# Mutating a minibinder against ribosome-binding factor A

The starting design is a 66-residue minibinder whose two helices lie against ribosome-binding factor A from Chloroflexota.

Target sequence, possibly one domain of the protein: MPSRRIERINHLLRQEIADLLTREVKDATLHSALISITDVETSSDLRSAKVYFSVYGDEEEIKAAEAHLKRASGFLHHNLKERLDLRHTPYLEFVVDRSLARGDRIMRLMRTIEEERGHQEP

Starting binder: SYEEEVYKARIAFLERMLDLGQELRRRTKAEGPDDAEEIVQQADDFIAFVREELKQYRALLKEAQQ

Co-folded model of the target and the binder:
């Protein structure tokens, strides 16, 4: 039940964070991963935001992405502050979105299809 | 350049992922398990994600070639 203002901020942050991760963050691990920013929940006082993300991959890939996102949080905050001209720019807490379970399952199903095609790469 | 080759490799990988996601979606719609609707939705989410990633990396490659 967030306000219309908070809903608009959540949507904006989701878009801007995804864009920053691709265009401005130079972390090799984050660039090699399949990370989706799935939701943002900004506090009513605009001081903090939970940034939910999913990783298409196994647990090891999820843990690596989480660690690298946490290390990038200060950079992301700084860039959001410059982009959005908000009176307060929320600090980011990255939270793994495990409710969808889609990363591991989808990757396993697609691997099965690839193997059925008899496609083998060195 | 090194940067160009990194982007090209990422794009090729993403193109393979897109093809596999589309095939998974197609197979699941044709003859899927009891949770086929959920798998189709997950495949659609993945396909949309990969298409957006391709758009971004293709733009990065174009910029690097200039």
């Amino acid at each position: 039940m967030p306000s219309r203002r908070i809903e608009r901020i959540n949507h904006l942050l989701r878009q801007e964070i995804a864009d920053l991760l691709t265009r401005e963050v130079k972390d090799a691990t984050l660039h090699s991963a399949l990370i989706s920013i799935t939701d943002v929940e900004t506090s009513s006082d605009l001081r903090s935001a939970k940034v939910y993300f999913s990783v298409y991959g196994d647990e090891e890939e999820i843990k690596a992405a989480e660690a690298h996102l946490k290390r990038a949080s200060g950079f992301l905050h700084h860039n959001l502050k410059e982009r959005l001209d908000l009176r307060h720019t929320p600090y980011l807490e990255f939270v793994v979105d495990r409710s969808l379970a889609r990363g591991d399952r989808i990757m396993r199903l697609m691997r099965t299809i690839e193997e059925e095609r008899g496609h083998q790469e060195p | 350049s090194y940067e160009e080759e990194v982007y090209k490799a990422r794009i090729a990988f993403l193109e393979r992922m897109l093809d596999l996601g589309q095939e998974l979606r197609r197979r699941t719609k044709a003859e899927g398990p009891d949770d086929a609707e959920e798998i189709v939705q997950q495949a659609d989410d993945f396909i949309a994600f990969v298409r957006e990633e391709l758009k971004q990396y293709r733009a990065l490659l174009k910029e690097a070639q200039q």

Nothing here is measured at the bench: every structure and every effect on binding is a model's prediction.

The binder's first helix sets L20 and L24 against a target helix bearing I106, M110 and I113. Its second helix brings F46 and F49 to the neighbouring surface around target L34 and Y56. Salt bridges reach target R23, R105, E116 and R117. Each step mutates the incumbent, the best design so far, and is compared with it.

## 1. G21A

Binder G21, in the first helix, only grazes target M110. What is G21A expected to do to binding?

It is expected to enhance binding, and this design becomes the incumbent. A21 still just grazes M110, while binder L60 gains contact with target T22. Alanine favors a helix more than glycine does, so the benefit may come from a steadier binder.

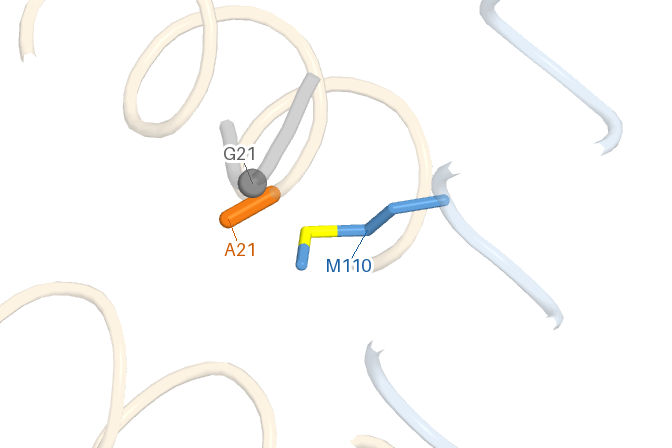
G21A beside target M110, with the old side chain gray, the new one orange and the target's residues blue. Throughout, dashed lines are the polar contacts of just the one model drawn; a bond that most other predictions lack is treated as absent in the text.

## 2. E38D/I39E/F46M

In the binder's second helix, E38 pairs with target R105, I39 rests on target R105 and L109, and F46 lies against target L34, Y56, M107 and M110. Is binding lost with E38D/I39E/F46M?

Yes, predicted binding declines sharply, and the incumbent stays. D38 switches to target R102, E39 pairs with R105 but leaves L109, and M46 trades L34 for target I106. Binder D35 loses its bridge to R105. Removing the aromatic ring is a plausible cause, though this step cannot separate the mutations.

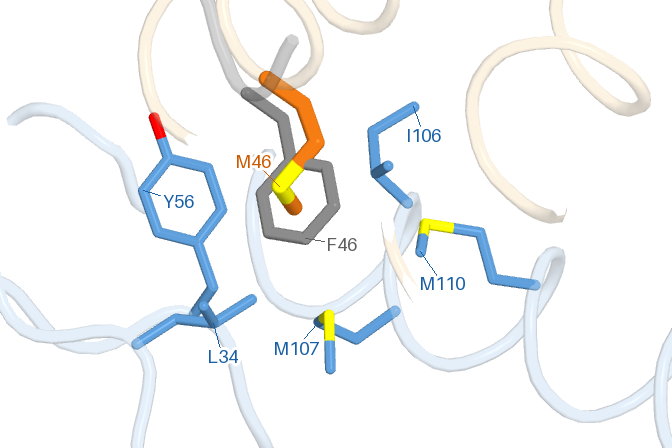
F46M with target L34, Y56, I106, M107 and M110.

## 3. F13Q/E38Q/I39V

Binder F13, in the first helix, leans on target L34, while E38 and I39 meet target R105. Would F13Q/E38Q/I39V give a firmer hold?

No, the modelled hold is about as firm as before, and the mutations are dropped. Q13 merely brushes target S32, Q38 gives up the salt bridge, and V39 makes only light contacts. Binder M17 now meets L34, which may compensate.

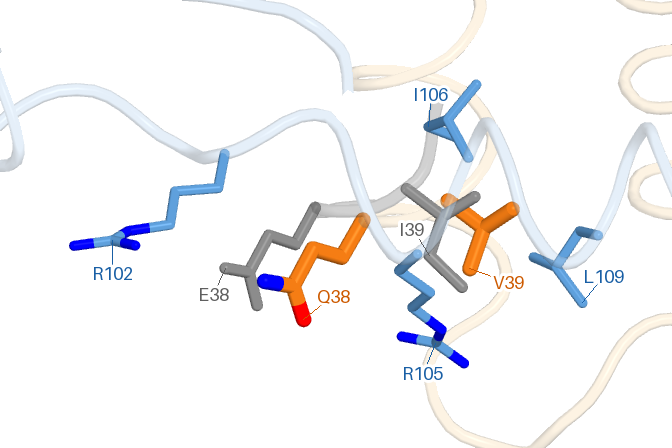
I39V and E38Q with target R102, R105, I106 and L109.

## 4. A9K/F13Y/E53R

Binder A9 has no steady target contact, F13 rests on target L34, and E53, in the second helix, skims target T22. How would the affinity of a version carrying A9K/F13Y/E53R compare?

Its predicted affinity is higher, and it becomes the incumbent. K9 grazes target L30. Y13 keeps L34, adds target L30 and H31, and hydrogen-bonds to H31. R53 hydrogen-bonds to target T22 and the A33 backbone. Binder Y2 and V6 engage target V25, while binder R10 lets go of target H31 and S32. Tyrosine's ring and hydroxyl seem suited to this partly polar patch, but no single mutation can take the credit.

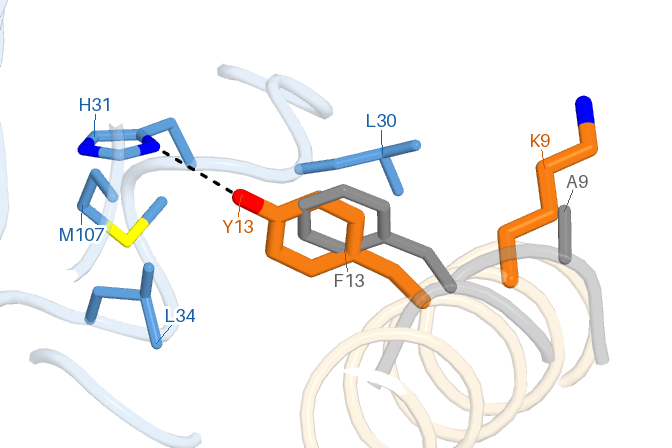
F13Y and A9K with target L30, H31, L34 and M107.

## 5. E23L/L24S/A43Q

In the binder's first helix, E23 touches target I113, and L24 sits against target I106, L109 and I113. Binder A43, in the second, grazes I106. How does E23L/L24S/A43Q alter recognition?

Predicted recognition is essentially unchanged, so the incumbent remains. L23 keeps I113, S24 and Q43 touch the target lightly, and binder I39 loses L109. Either the leucine at 24 is dispensable or the other mutations offset its loss.

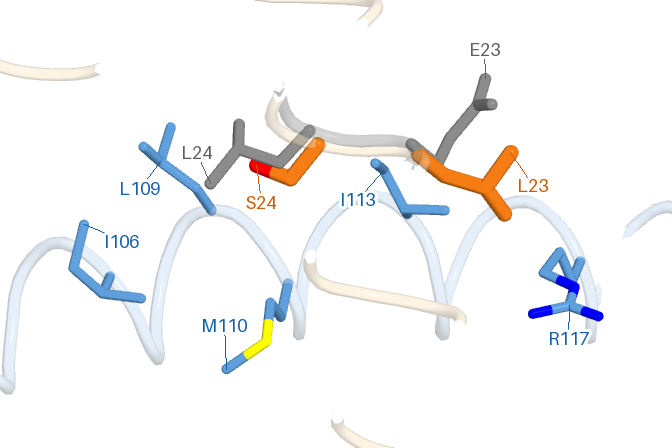
L24S and E23L with target I106, L109, M110, I113 and R117.

## 6. L14V

Binder L14, in the first helix, rests against target A33. What effect should L14V have on binding?

It is expected to have little effect, and L14 stays. The shorter valine hardly reaches A33, while binder M17 gains target M110. Close contact with A33 from this position appears to matter little.

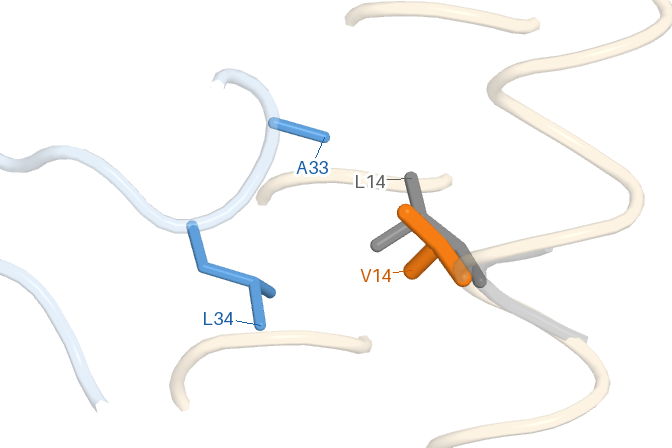
L14V with target A33 and L34.

## 7. E63K

Binder E63, near the end of the second helix, forms a salt bridge with target R23. Does E63K cost any binding?

No, predicted binding is preserved, though the mutation is not kept. K63 puts a positive charge near R23, and binder L20 gains target R117. Water and side-chain flexibility may soften the repulsion at this end of the interface.

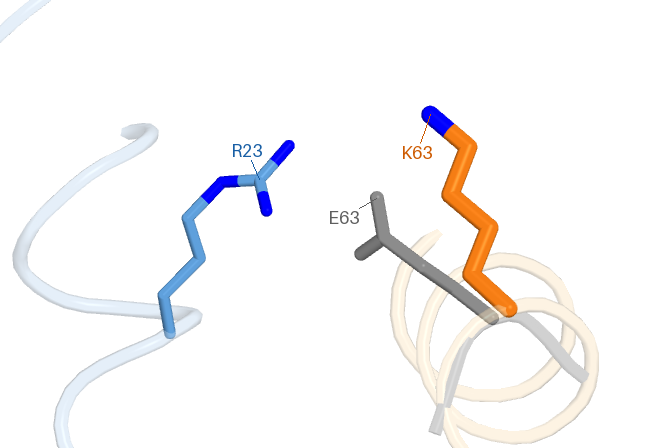
E63K with target R23.

## 8. L14N/R16K/R27W

Along the binder's first helix, L14 meets target A33, R16 pairs with target E114, and R27 lies on target I113 while bridging to E116. Would the binder hold on more firmly with L14N/R16K/R27W?

No, it is predicted to hold far less firmly, and the incumbent stands. N14 brushes target L34, K16 keeps its bridge, and W27 finds no steady contact. Binder Y13 also loses target H31, and binder R53 loses its bond to A33. The conservative R16K seems the least likely cause, but the effects are not separated.

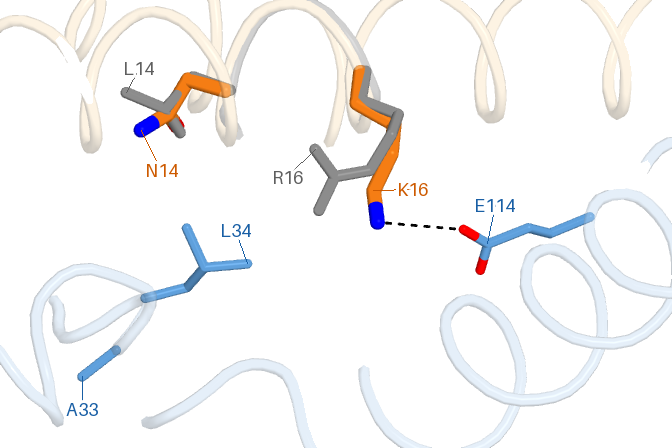
R16K and L14N with target A33, L34 and E114.

## 9. R53N

Binder R53 hydrogen-bonds to target T22 and the A33 backbone. If R53N were the only change, how would affinity compare?

Computed affinity is lower than the incumbent's, so R53 stays. N53 has no steady target contact, binder Y2 and V6 leave target V25, and binder R10 returns to target H31 and S32. The cost could lie in this wider rearrangement, or in asparagine's poor fit to a helix.

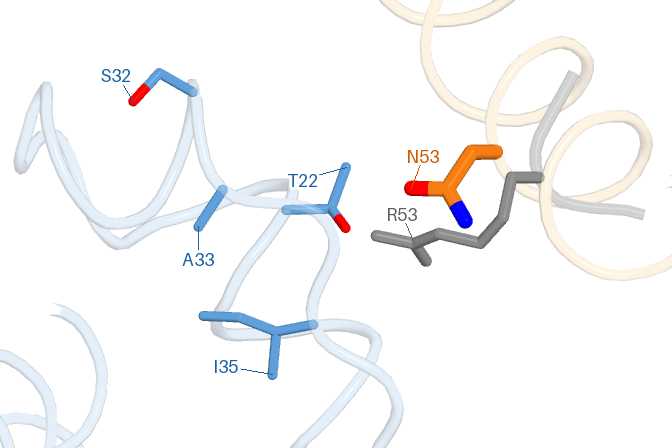
R53N with target T22, S32, A33 and I35.

## 10. R16K/R27K/R53A

Binder R16 and R27 pair with target E114 and E116, and binder R53 bonds to target T22 and A33. What does R16K/R27K/R53A do to recognition?

Modelled recognition stays about the same, and the incumbent is retained. Both lysines keep the salt bridges, and K27 still lies on target I113. A53 only skims A33, which suggests that lost hydrogen bonds alone do not explain R53N. Alanine suits a helix, and here the contacts with target V25 survive.

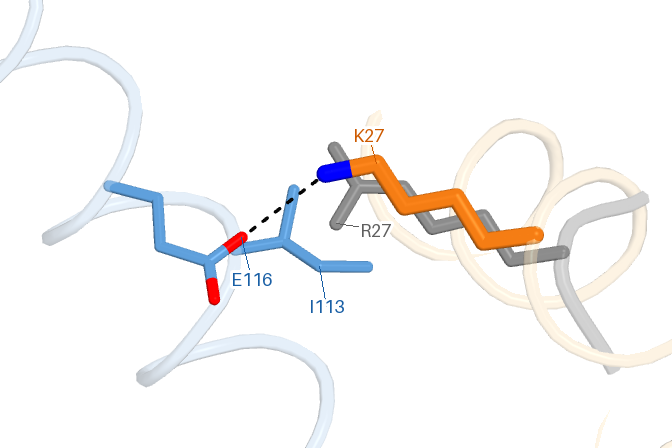
R27K with target I113 and E116.

## 11. F46S

Binder F46 nestles among target L34, Y56, I106, M107 and M110. What is the expected effect of F46S?

It is expected to diminish binding greatly, and F46 stays. Of those partners, serine keeps only Y56, to which it hydrogen-bonds. New contacts from binder R10 and M17 do not make up the difference. This single mutation suggests that the hydrophobic patch needs a large nonpolar side chain to cover it.

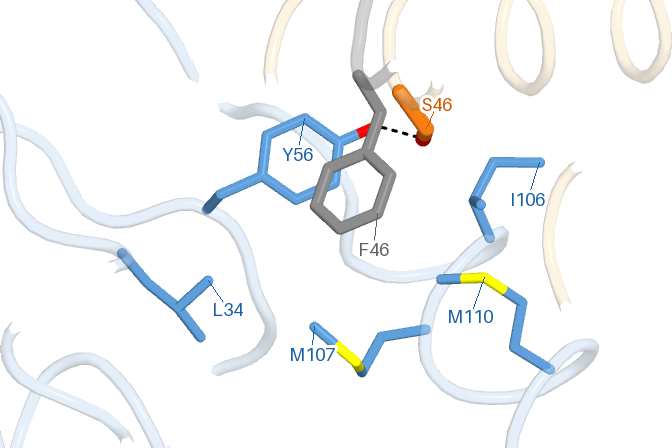
F46S with target L34, Y56, I106, M107 and M110.

## 12. Q42H/L60A/E63L

In the binder's second helix, Q42 touches target I106, L60 rests on target T22 and R23, and E63 pairs with R23. Does binding fall with Q42H/L60A/E63L?

No, computed binding holds roughly level, and the incumbent carries on. H42 keeps I106 and adds target R102, A60 loses contact, and L63 only brushes R23. The end of this helix seems to contribute little, unless H42 masks a loss.

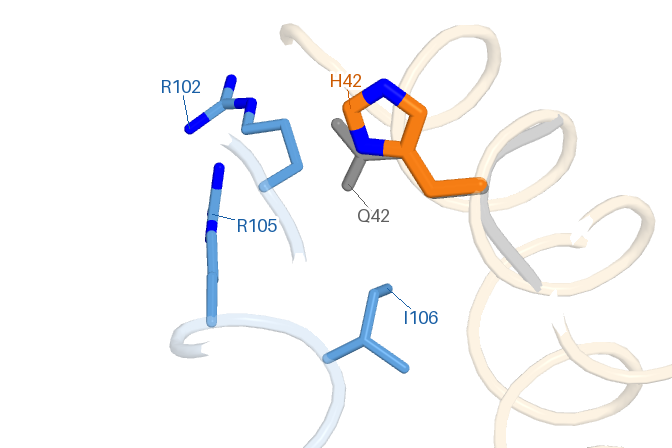
Q42H with target R102, R105 and I106.

## 13. R53K

Binder R53 reaches target T22 and the A33 backbone through hydrogen bonds. Would R53K tighten the hold?

No, the predicted hold is about as firm, and arginine is kept. K53 lightly touches target T22, A33 and I35 without those bonds, again suggesting that they are dispensable.

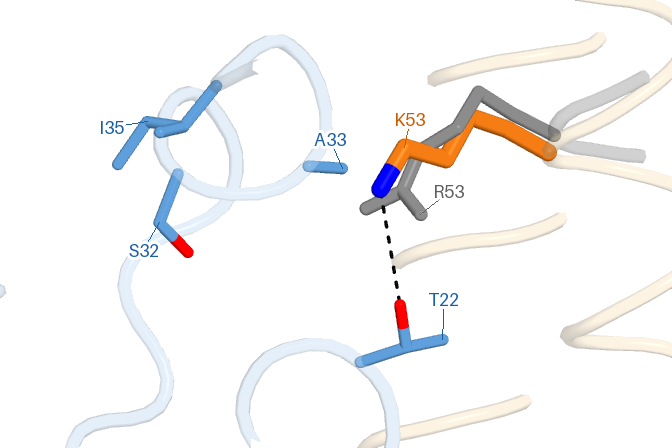
R53K with target T22, S32, A33 and I35.

## 14. A43T

Binder A43 lies just within reach of target I106. How would a version differing only by A43T compare in affinity?

Its modelled affinity is higher, and it becomes the incumbent. T43 touches I106 only lightly too, so the contacts do not explain the gain.

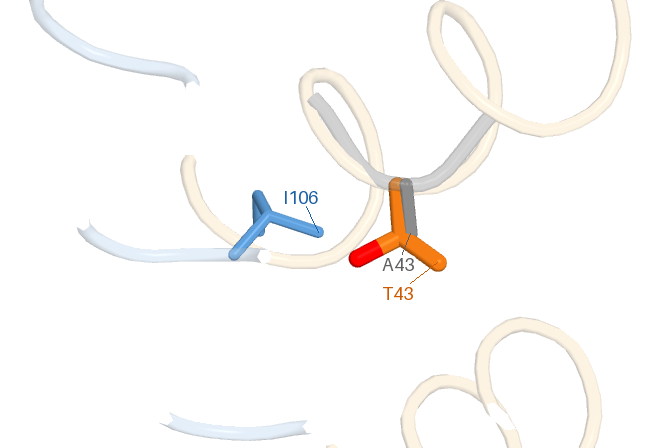
A43T with target I106.

## 15. L20Q

Binder L20, in the first helix, sits against target M110, I113 and E114. How does L20Q change recognition?

Predicted recognition worsens, and L20 stays. Q20 keeps M110 and hydrogen-bonds to E114 but loses I113, while binder E23 gains a bridge to target R117. The added polar contacts apparently fail to repay the lost hydrophobic fit.

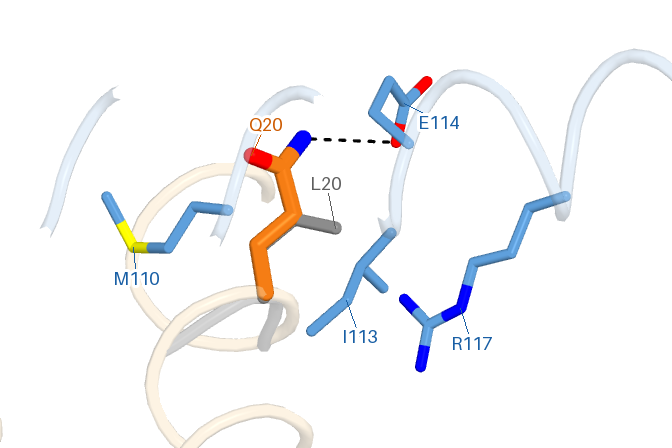
L20Q with target M110, I113, E114 and R117.

## 16. I39L

Binder I39 leans on target R105. What should I39L do to binding?

No appreciable effect is expected, and the incumbent is unchanged. L39 adds target L109, while binder L24 loses target M110. The two shifts may cancel.

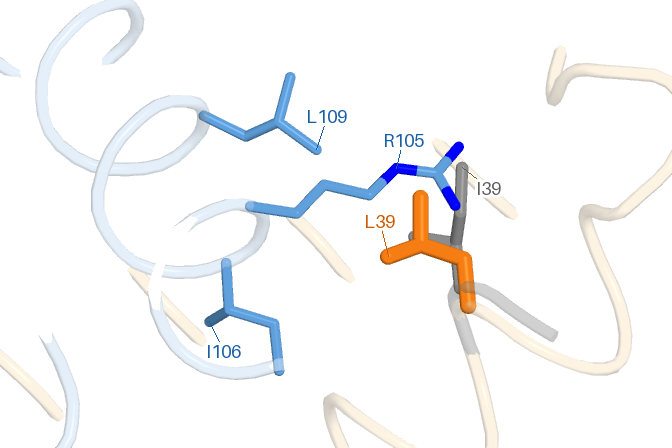
I39L with target R105, I106 and L109.

## 17. L20F

Binder L20 contacts target M110, I113 and E114. Is binding lost with L20F?

Yes, predicted binding declines, and leucine is retained. F20 keeps M110 and E114 and reaches target R117, but both it and binder L24 lose I113. Since glutamine also gives up I113, leucine's shape probably matters as well as its hydrophobicity.

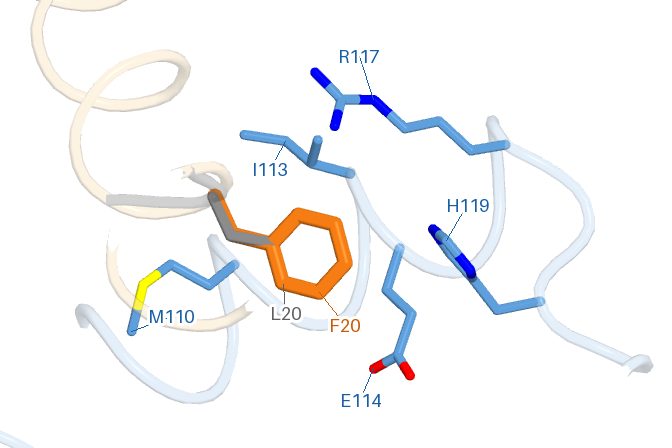
L20F with target M110, I113, E114, R117 and H119.

## What does this target want from a binder?

The best design carries A9K/F13Y/G21A/A43T/E53R. It is predicted to bind far better than the start, and its interface is modelled with confidence.

Final binder: SYEEEVYKKRIAYLERMLDLAQELRRRTKAEGPDDAEEIVQQTDDFIAFVRERLKQYRALLKEAQQ

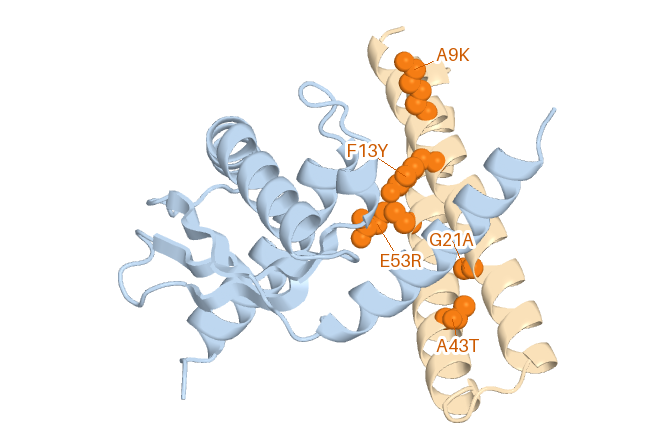
The whole final complex, with the target pale blue, the binder pale orange and the side chains that differ from the start as orange spheres.

The predictions favor a well-fitted hydrophobic centre. Binder position 46 does best with phenylalanine against target L34, Y56, M107 and M110, with binder F49 alongside. Position 20 does best with leucine against target M110 and I113. Alanine at 21 and threonine at 43 each help despite scant target contact.

Around the target stretch from T22 to L34, the predictions favor binder K9, Y13 and R53 as a set, with the tyrosine bonded to target H31 and the start of the first helix against target V25. Position 53 also accepts lysine, or alanine alongside other mutations. Opposite target E114 and E116, either arginine or lysine at binder 16 and 27 keeps the salt bridges. Binder positions 39 and 63 are more forgiving, accepting another aliphatic residue and a charge reversal respectively.

The predictions disfavor serine at 46, glutamine or phenylalanine at 20, asparagine at 53, and the combinations E38D/I39E/F46M and L14N/R16K/R27W. At both 20 and 46, they favor keeping a fitted nonpolar side chain over trading it for a new hydrogen bond.